# Substitutions in a minibinder against Corynebacterium glutamine cyclotransferase

The surface that the binder covers on Corynebacterium glutamine cyclotransferase is made mostly of loops, where tryptophan, phenylalanine and tyrosine side chains lie among acidic residues. A hydrophobic stretch near the target's N-terminus also meets the 70-residue minibinder. All structures and outcomes here are computed, so they are plausible but unconfirmed by measurement.

Target sequence: MPSHTTPALLALLALPLTLMGCSSADSVSDSASSASSSPSLSSSASSGEAAGSDEEGSTTTVERFEANVIERVPFDASLFTQGLEVTPNGEVLVGTGQYGESGIFTLPVGSDSAQQHVGNEDDVFGEGLTQYDSADGPLIWQLSWDSGEAYKYDAESYELLDTVSYPGEGWGLCSVDDSSTLVMSDGTNELRHLDGESFEEQSRVPVTLDGQAVDNINELECVDVEVFANVWFSTDILRIDPATGEVTGIVDASGLENNAEEDPDHVLNGIAHIPDTDEYFLTGKRWPDMYRVSFDPIS

Starting binder sequence: PPPIQIGEILVNVRPEGDEAIFQNLKTKEEEKYPLEEVQEILEAILEAYKKGDEKKYEELIEKAKEKLGF

Predicted starting complex, target first:
């Protein structure tokens, strides 16, 4: 049964109504695998001064990397992965989507059976999440796609502590190292900077590749002073300077096999930095595999 | 979020002012429709999706395809 709907985009179209809808399953095309034939994002070193503005300081060199698979391990294919991080205990923390099955899960690396800690209400489509070290202890923030709400949980008990509002859709979320700043994507060409204690928006930056807007910014992972992002329906992963929004690197992840049940929606999504290493876990929506990778320069 | 499959194309739909932008997810080409002309069918599609009403969802997708010339 193919599932291809984009309720968050439809909810954006209905912003004047502030409606919540209903849940459904999609039907579809039987060709969903884009891992082998996905177009790569690329950049030209050509100038981008279209508006005649004084755009100085734009670096023209975008570094190219390949996701080099070190290990393929089992993952829980029931998870519609929208957020992925590694916990202090070395487990995988997963935020999931889809109405009626959204939640927060953990699983040991190499397990194909996740433990559910949070079940979202049936009319909530869960999105990205992040661990945040607050003044009052460790938290988890979770976005929703089209509810206009984020949920704050105690990271040890998973008790819901607060619900806050934000405008528009929510897609990806990550916590900047050694900072009170969160970075959020909403599927547009922007990243939002939020205060990690209050979830209040502080600023936004446009994401650009050689001066051109990059839409569909999805799941996020903050590593040091950089942000890695999935791009919806692409197997490229972008490295972005969160202060400027400039893409500084592109990771080709098209070599990762997509062994999910065929569905156009079962795409690459989920980036988790492995603490104290230069390695990452990558996976996707309903993927039965998770990949431990390094990002190796290819130029 | 899941993409919308209309015929053989996958699209991302977003509002922009008084228009609805339908972006082909493979080619990145965009089609624009007056939001007022598509809002009702798109809201109905979302409602059917949220209810899990697969038959109604499919019916509405076909209706949108015919109405919009996808």
């Amino acid at each position: 049964m193919p599932s291809h709907t984009t309720p968050a985009l439809l909810a954006l179209l209905a912003l004047p109504l502030t409606l919540m809808g209903c849940s459904s399953a999609d039907s579809v095309s039987d060709s969903a695998s884009s891992a082998s034939s996905s177009p790569s994002l690329s950049s030209s070193a050509s100038s981008g001064e279209a508006a005649g503005s004084d755009e100085e300081g734009s670096t023209t060199t975008v570094e190219r990397f390949e996701a080099n698979v070190i290990e393929r391990v089992p993952f829980d294919a029931s998870l519609f992965t929208q957020g992925l991080e590694v916990t202090p205990n070395g487990e995988v923390l997963v935020g999931t989507g889809q109405y009626g099955e959204s939640g927060i899960f953990t699983l040991p690396v190499g397990s194909d059976s996740a433990q559910q800690h949070v079940g979202n209400e049936d009319d909530v489509f869960g999105e990205g999440l992040t661990q945040y070290d607050s003044a009052d202890g460790p938290l988890i923030w979770q976005l929703s796609w089209d509810s206009g709400e984020a949920y704050k949980y105690d990271a040890e008990s998973y008790e819901l502590l607060d619900t806050v509002s934000y405008p528009g859709e929510g897609w990806g979320l990550c916590s900047v190292d050694d900072s009170s700043t969160l970075v959020m994507s909403d599927g547009t060409n922007e990243l939002r900077h939020l205060d990690g204690e209050s979830f209040e928006e502080q600023s936004r930056v446009p994401v650009t590749l050689d001066g051109q807007a990059v839409d569909n910014i999805n799941e996020l992972e903050c590593v040091d002073v950089e942000v890695f992002a999935n791009v919806w329906f692409s197997t490229d992963i972008l490295r972005i300077d969160p202060a400027t929004g400039e893409v500084t690197g592109i990771v080709d992840a098209s070599g990762l096999e997509n062994n999910a049940e065929e569905d156009p929606d079962h795409v690459l999504n989920g980036i988790a930095h492995i603490p104290d290493t230069d390695e990452y876990f990558l996976t996707g929506k309903r993927w039965p595999d998770m990949y431990r990778v390094s990002f190796d320069p290819i130029s | 979020p899941p993409p919308i499959q209309i015929g053989e194309i996958l699209v991302n739909v977003r509002p922009e002012g008084d228009e609805a932008i339908f972006q082909n997810l493979k080619t990145k080409e965009e089609e624009k429709y007056p939001l007022e002309e598509v809002q009702e069918i798109l809201e109905a599609i979302l409602e059917a999706y949220k209810k899990g009403d697969e038959k109604k969802y499919e019916e509405l997708i076909e209706k949108a395809k015919e109405k919009l010339g996808f």

At the start, the binder's N-terminal loop, P1 to P3, lies against target F125, W145, W171, W232, F233 and D265. Binder L10, N12 and L25 add to the cover over target W232 and F233, while Y49 and K50 in the binder's first helix rest on target Y99.

Each design is built on and compared with the reference, meaning the best design so far. Substitutions always refer to the binder.

## Design 1: L10R, A20M and Y57W

With L10R, A20M and Y57W, the design is predicted to bind worse than the starting binder. L10, in the second strand, packs against target F233, whereas A20 in the third strand and Y57 in the second helix have no lasting contact. The variant cannot be placed reliably on the target. Putting a charge into a hydrophobic contact is a plausible cause, but the other substitutions may contribute. None is kept.

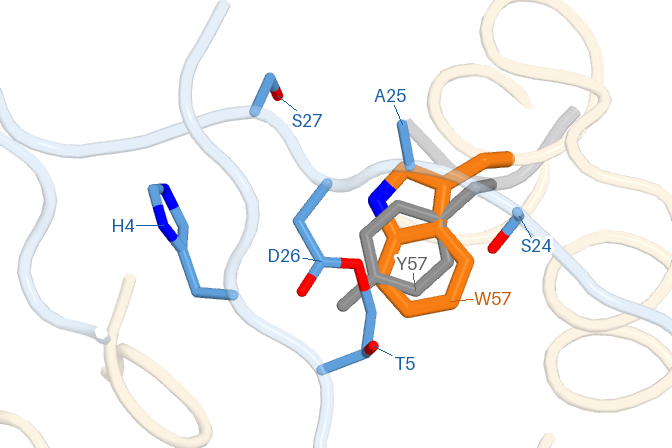
Y57W on the earlier design's pose near target H4, T5 and S24 to S27, with the old side chain gray, the new one orange and target residues blue. Throughout, dashed lines are the polar contacts of just the one model drawn; some don't hold up in repeat predictions, and the text doesn't count them.

## Design 2: N12R

N12R is predicted to bind far better. In the second strand, the short asparagine only packs against target W232. Arginine keeps that contact, adds packing on target W171, forms a salt bridge with target E169, and hydrogen bonds to target N216 and the backbone of G187. Its long chain and charged tip seem well matched to a site where aromatic rings lie beside an acid and hydrogen bond acceptors.

The binder shifts, bringing L46 onto target W145 and taking P2 away from target D265. This design becomes the reference.

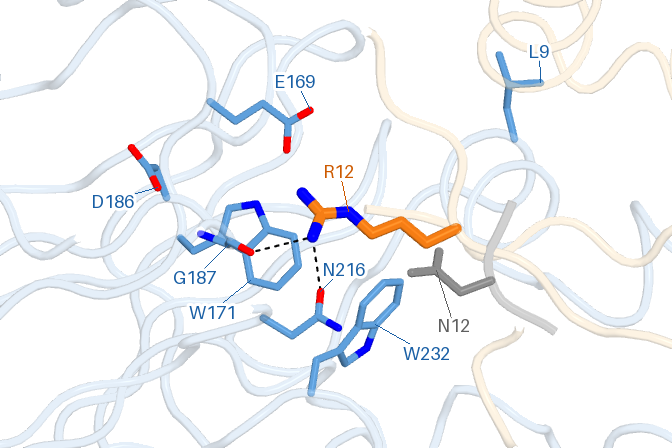
N12R with target E169, W171, G187, N216 and W232.

## Design 3: P2R, Y49E and E54N

The combination of P2R, Y49E and E54N is predicted to bind far worse, and its position on the target is uncertain. In the reference, P2 packs against target F125 and W145, and Y49 packs on target Y99 while hydrogen bonding to target Q98. E54, in the second helix, makes no regular contact. Charged side chains may be poor replacements at these aromatic contacts, although this design cannot separate their effects. The reference stands.

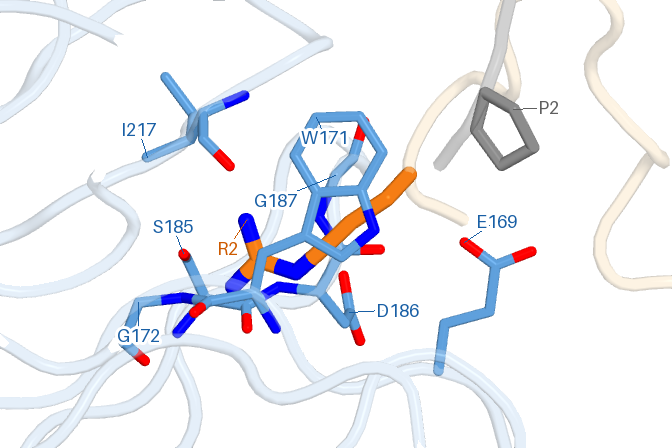
P2R on the earlier design's pose, near target E169, W171, D186 and G187.

## Design 4: R14N, K51F and Y57M

Predicted binding is far worse with R14N, K51F and Y57M, and no dependable pose emerges. R14, in the second strand, only grazes target D215, and neither K51 in the first helix nor Y57 holds a contact. The design gives up positive charge against an acidic target, which may matter, but the contacts do not explain so large a loss. All three are dropped.

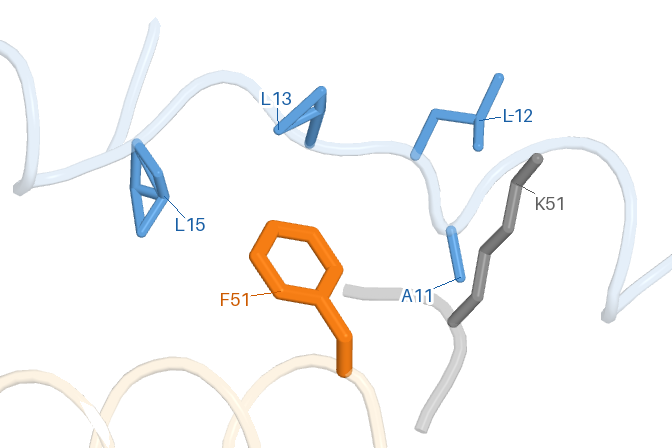
K51F near target A11, L12, L13 and L15.

## Design 5: P3L

On its own, P3L is predicted to bind far worse. P3 fits against target W232, F233 and D265, and with leucine there the model finds no convincing placement. Leucine is hydrophobic too, so the likely difficulty is shape: its longer, branched side chain may not fit where the compact ring does. P3 stays in the reference.

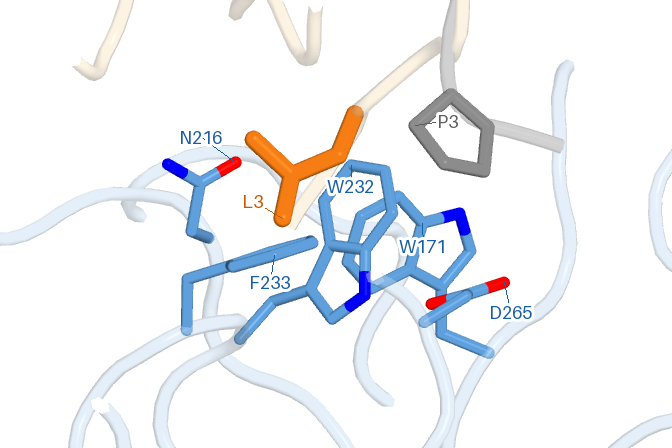
P3L on the earlier design's pose, with target W171, W232, F233 and D265.

## Design 6: P15I

A design carrying P15I is predicted to bind about as well as the reference. P15, in the second strand, has no consistent partner, while isoleucine packs against target L10 in the hydrophobic N-terminal stretch. The binder also moves, and L46 loses target W145. The gain and loss may offset each other, and the reference is unchanged.

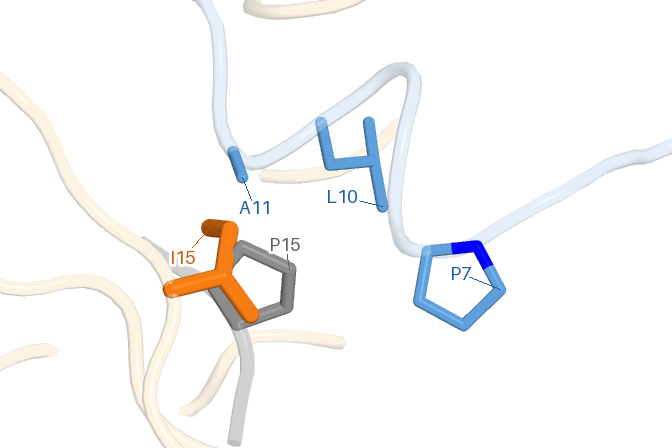
P15I beside target P7, L10 and A11.

## Design 7: L10V

L10V gives a design that is predicted to bind far worse. Binder L10 packs against target F233 and P264, and the valine variant has no reliable pose. Valine is still hydrophobic but is one carbon shorter, so it may fail to reach these residues as this reference sits on the target. Leucine is retained.

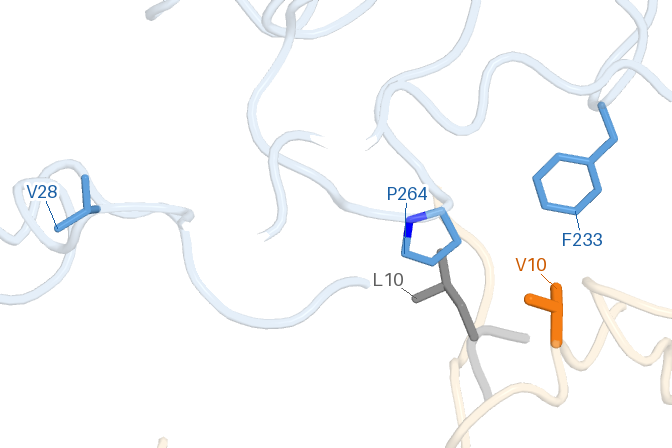
L10V with target V28, F233 and P264.

## Design 8: R12M, E30I and E54S

Together, R12M, E30I and E54S are predicted to bind worse. M12 packs against target N216 and W232, but lacks the arginine's salt bridge to target E169, its hydrogen bonds and its packing on target W171. E30I removes a negative charge in the fourth strand from beside target D215 and makes no new contact. Position 54 stays clear of the target.

As the pose shifts, binder R14 gains a salt bridge with target D215, Q23 loses its hydrogen bond to that residue, and L25 leaves target W232. Losing the arginine's polar contacts probably outweighs any relief of repulsion, in line with design 2. The substitutions are discarded.

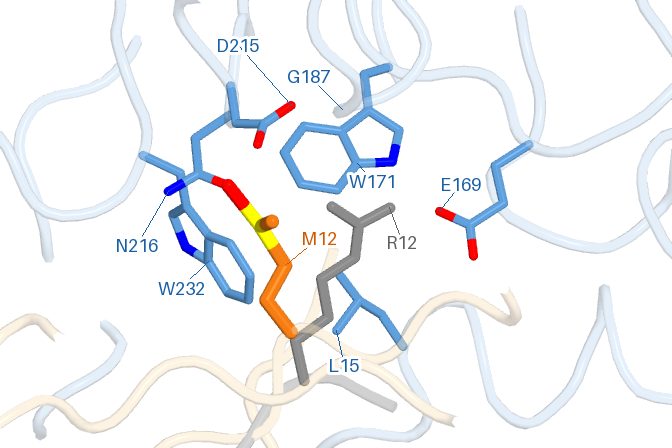
R12M among target E169, W171, G187, N216 and W232.

## Design 9: Y49L, K50E and E58N

The design with Y49L, K50E and E58N is predicted to bind far worse and has no well-defined pose. In the reference, Y49 and K50 both pack on target Y99, and K50 forms a salt bridge with target D146. E58, in the second helix, has no stable contact. Reversing the charge at position 50 would set one acid against another, a likely penalty, but the effect of leucine at 49 cannot be read separately. Nothing is carried forward.

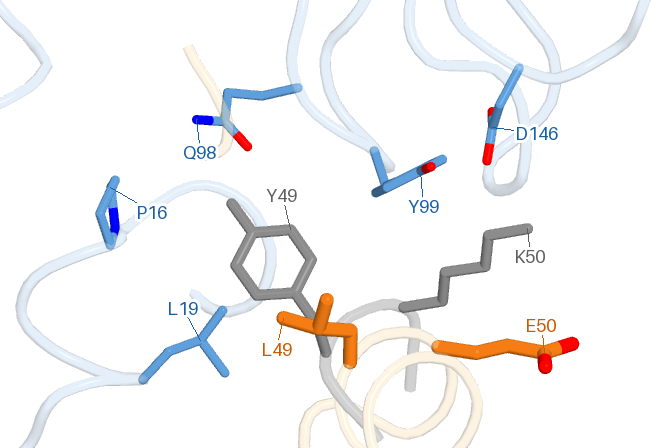
Y49L and K50E on the earlier design's pose, near target Q98, Y99 and D146.

## Design 10: K50L

K50L alone is predicted to bind far worse, again without a trustworthy placement. Lysine offers both a hydrocarbon chain for target Y99 and a positive tip for target D146. Leucine could supply only the packing, which suggests that the charge matters here. K50 is kept.

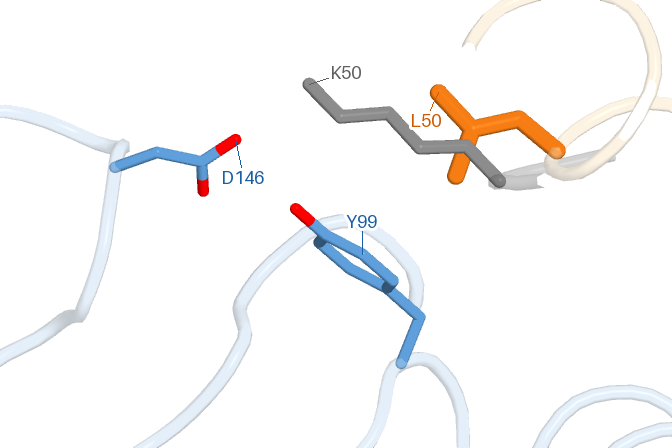
K50L on the earlier design's pose, with target Y99 and D146.

## Design 11: P2R, Q5R and E58K

Combining P2R, Q5R and E58K yields a design predicted to bind far worse, with its pose unresolved. Of the original residues, only P2 holds steady contacts, with target F125 and W145; Q5 in the first strand and E58 have none. Extra positive charge is thus no guarantee of improvement on this acidic surface. Loss of the proline's packing is a reasonable suspect, shared with design 3, but P2R is never tested alone. The reference remains.

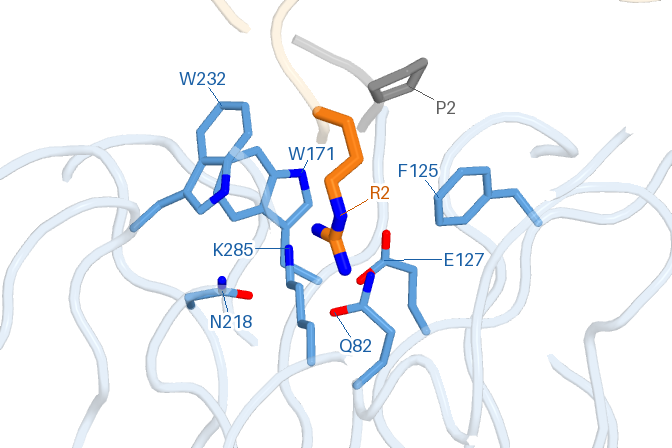
P2R on the earlier design's pose, near target F125, E127, W171 and W232.

## Design 12: Q5Y

With Q5Y, the binder is predicted to bind worse. Neither glutamine nor tyrosine keeps a contact with the target at this position. The pose changes so that binder V13 packs on target L13 and binder R14 pairs with target D215, but these gains do not explain the decline. Q5Y is not adopted.

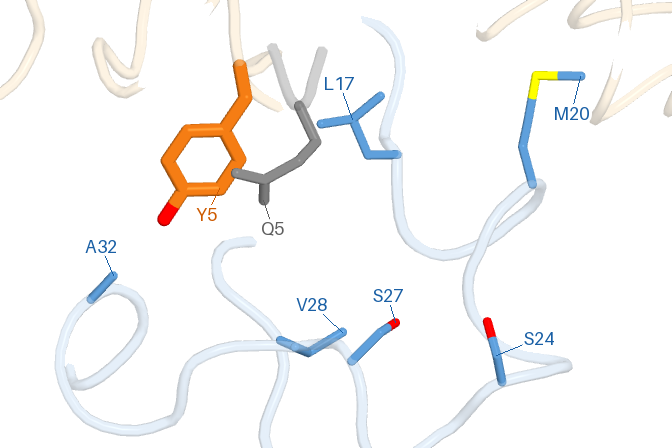
Q5Y near target L17, M20, S24 and V28.

## Design 13: Y49E

Y49E by itself is predicted to bind far worse, and the model cannot settle on a pose. Glutamate replaces the ring that packs on target Y99 and the hydroxyl able to hydrogen bond to target Q98. A carboxylate is probably a poor partner for an aromatic residue on an already acidic surface. This substitution could be enough to account for design 3, and it is not kept.

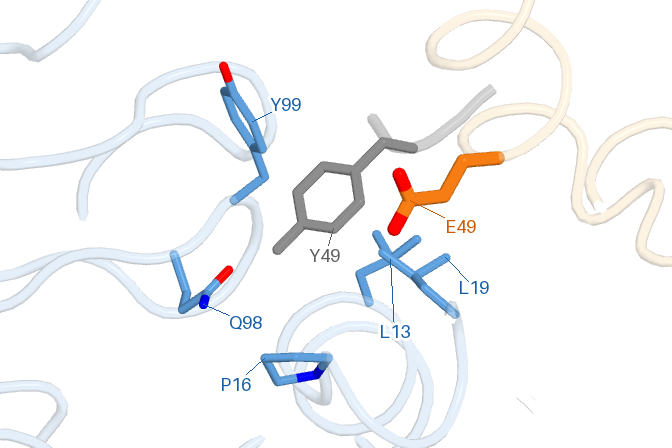
Y49E on the earlier design's pose, near target P16, L19, Q98 and Y99.

## Design 14: P3A, P15I and Y49M

P3A, P15I and Y49M together are predicted to bind better. A3 keeps the packing on target W232 and F233, and its backbone hydrogen bonds to target D265. Unlike proline, alanine has an amide hydrogen to donate, and it avoids the bulk of leucine. I15 only brushes target L12. M49 still packs on target Y99 but loses the hydrogen bond to target Q98, suggesting that nonpolar contact is the more important job at this position.

The binder resettles: P1 gains a backbone hydrogen bond to target K285, and L46 moves from target W145 to Y99. P15I made no clear difference alone, but the gain cannot be assigned to any one substitution. All three enter the new reference.

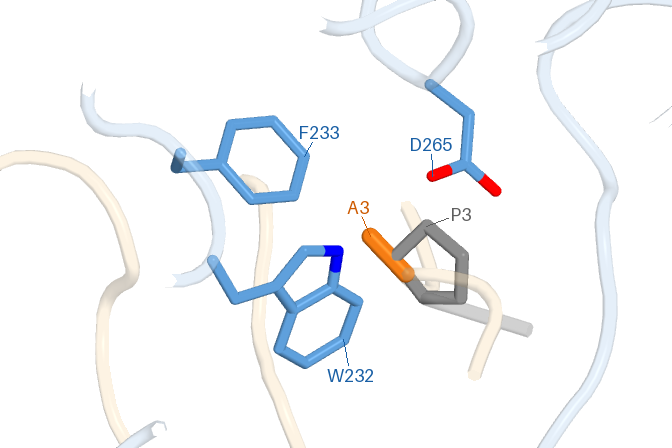
P3A with target W232, F233 and D265, the old binder laid onto the new pose.

## Design 15: L10V

On this reference, L10V is predicted to bind better. Valine packs against target F233 and P264, just as leucine does, and the pose shifts again. The same substitution was strongly unfavorable in design 7, and the contacts alone do not explain the reversal. One possibility is that the substitutions of design 14, including that of P3, which also touches target F233, seat the binder so that a shorter side chain fits. V10 joins the reference.

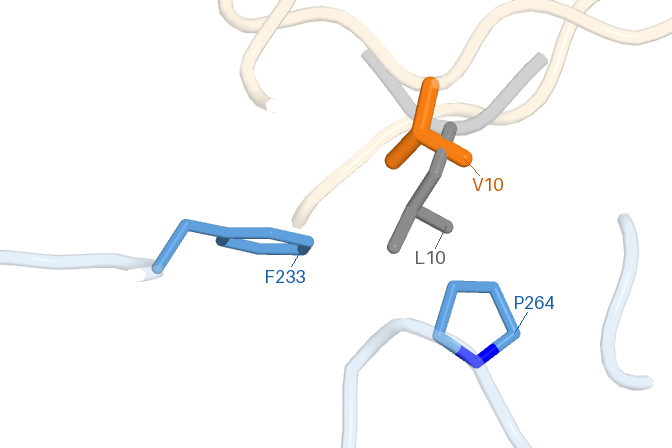
L10V against target F233 and P264.

## Design 16: E36S

E36S leaves predicted binding essentially unchanged. Position 36, in the first helix, makes no sustained contact as either glutamate or serine, so little effect is expected despite some movement of the pose. E36 is retained.

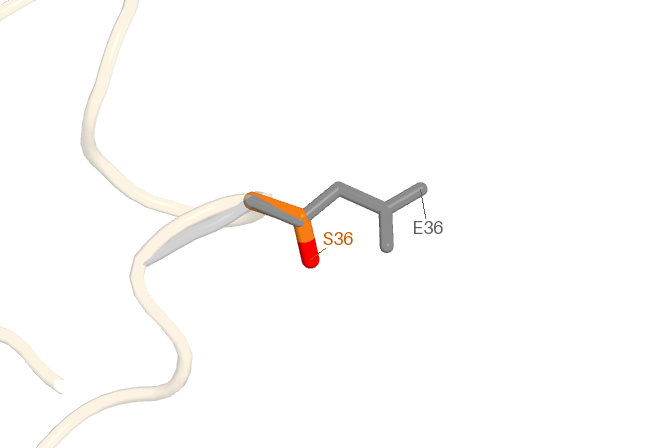
E36S, with the old binder laid onto the new pose and no target residue close enough to draw.

## The final design

The best design overall is design 15, which carries P3A, L10V, N12R, P15I and Y49M. It is predicted to bind far better than the starting binder, and its interface is modelled with confidence.

Final binder sequence: PPAIQIGEIVVRVRIEGDEAIFQNLKTKEEEKYPLEEVQEILEAILEAMKKGDEKKYEELIEKAKEKLGF

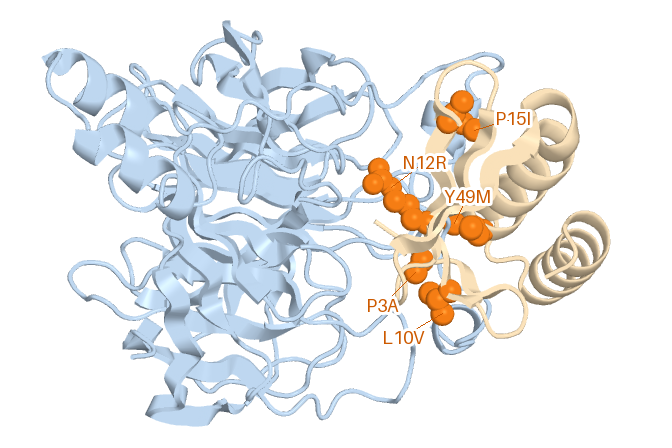
The whole final complex, with the target pale blue, the binder pale orange and the side chains that differ from the start as orange spheres.

## What the target wants from a binder

The predictions favor compact, nonpolar side chains over the target's aromatic loops. Binder P1 and P2 cover target F125, W145, W171 and W232, while A3 and L25 lie on target W232 and F233. The backbone at binder positions 1 and 3 adds hydrogen bonds to target K285 and D265. Position 10 suits a hydrophobic residue against target F233 and P264, with the preferred size depending on the rest of the binder.

Positive charge is favored where it has specific partners. Arginine at binder position 12 gives the clearest single gain. In the final model it packs on target W171 and W232 and hydrogen bonds to target G187 and N216, although its earlier salt bridge to target E169 is no longer seen. Binder Q23 hydrogen bonds nearby to target D215 and N216. Position 50 calls for lysine, which spans target Y99 and D146. Beside it, binder L46 and a methionine or tyrosine at 49 supply uncharged packing on target Y99, and binder L42 rests on target L19.

The predictions argue against leucine at binder positions 3 and 50, glutamate at 49 and tyrosine at 5. Arginine at 2 or 10 and loss of the arginine at 12 also look unfavorable, though they appear only in combinations. Binder E30 remains close to the like charge of target D215, and the benefit of removing it alone is untested.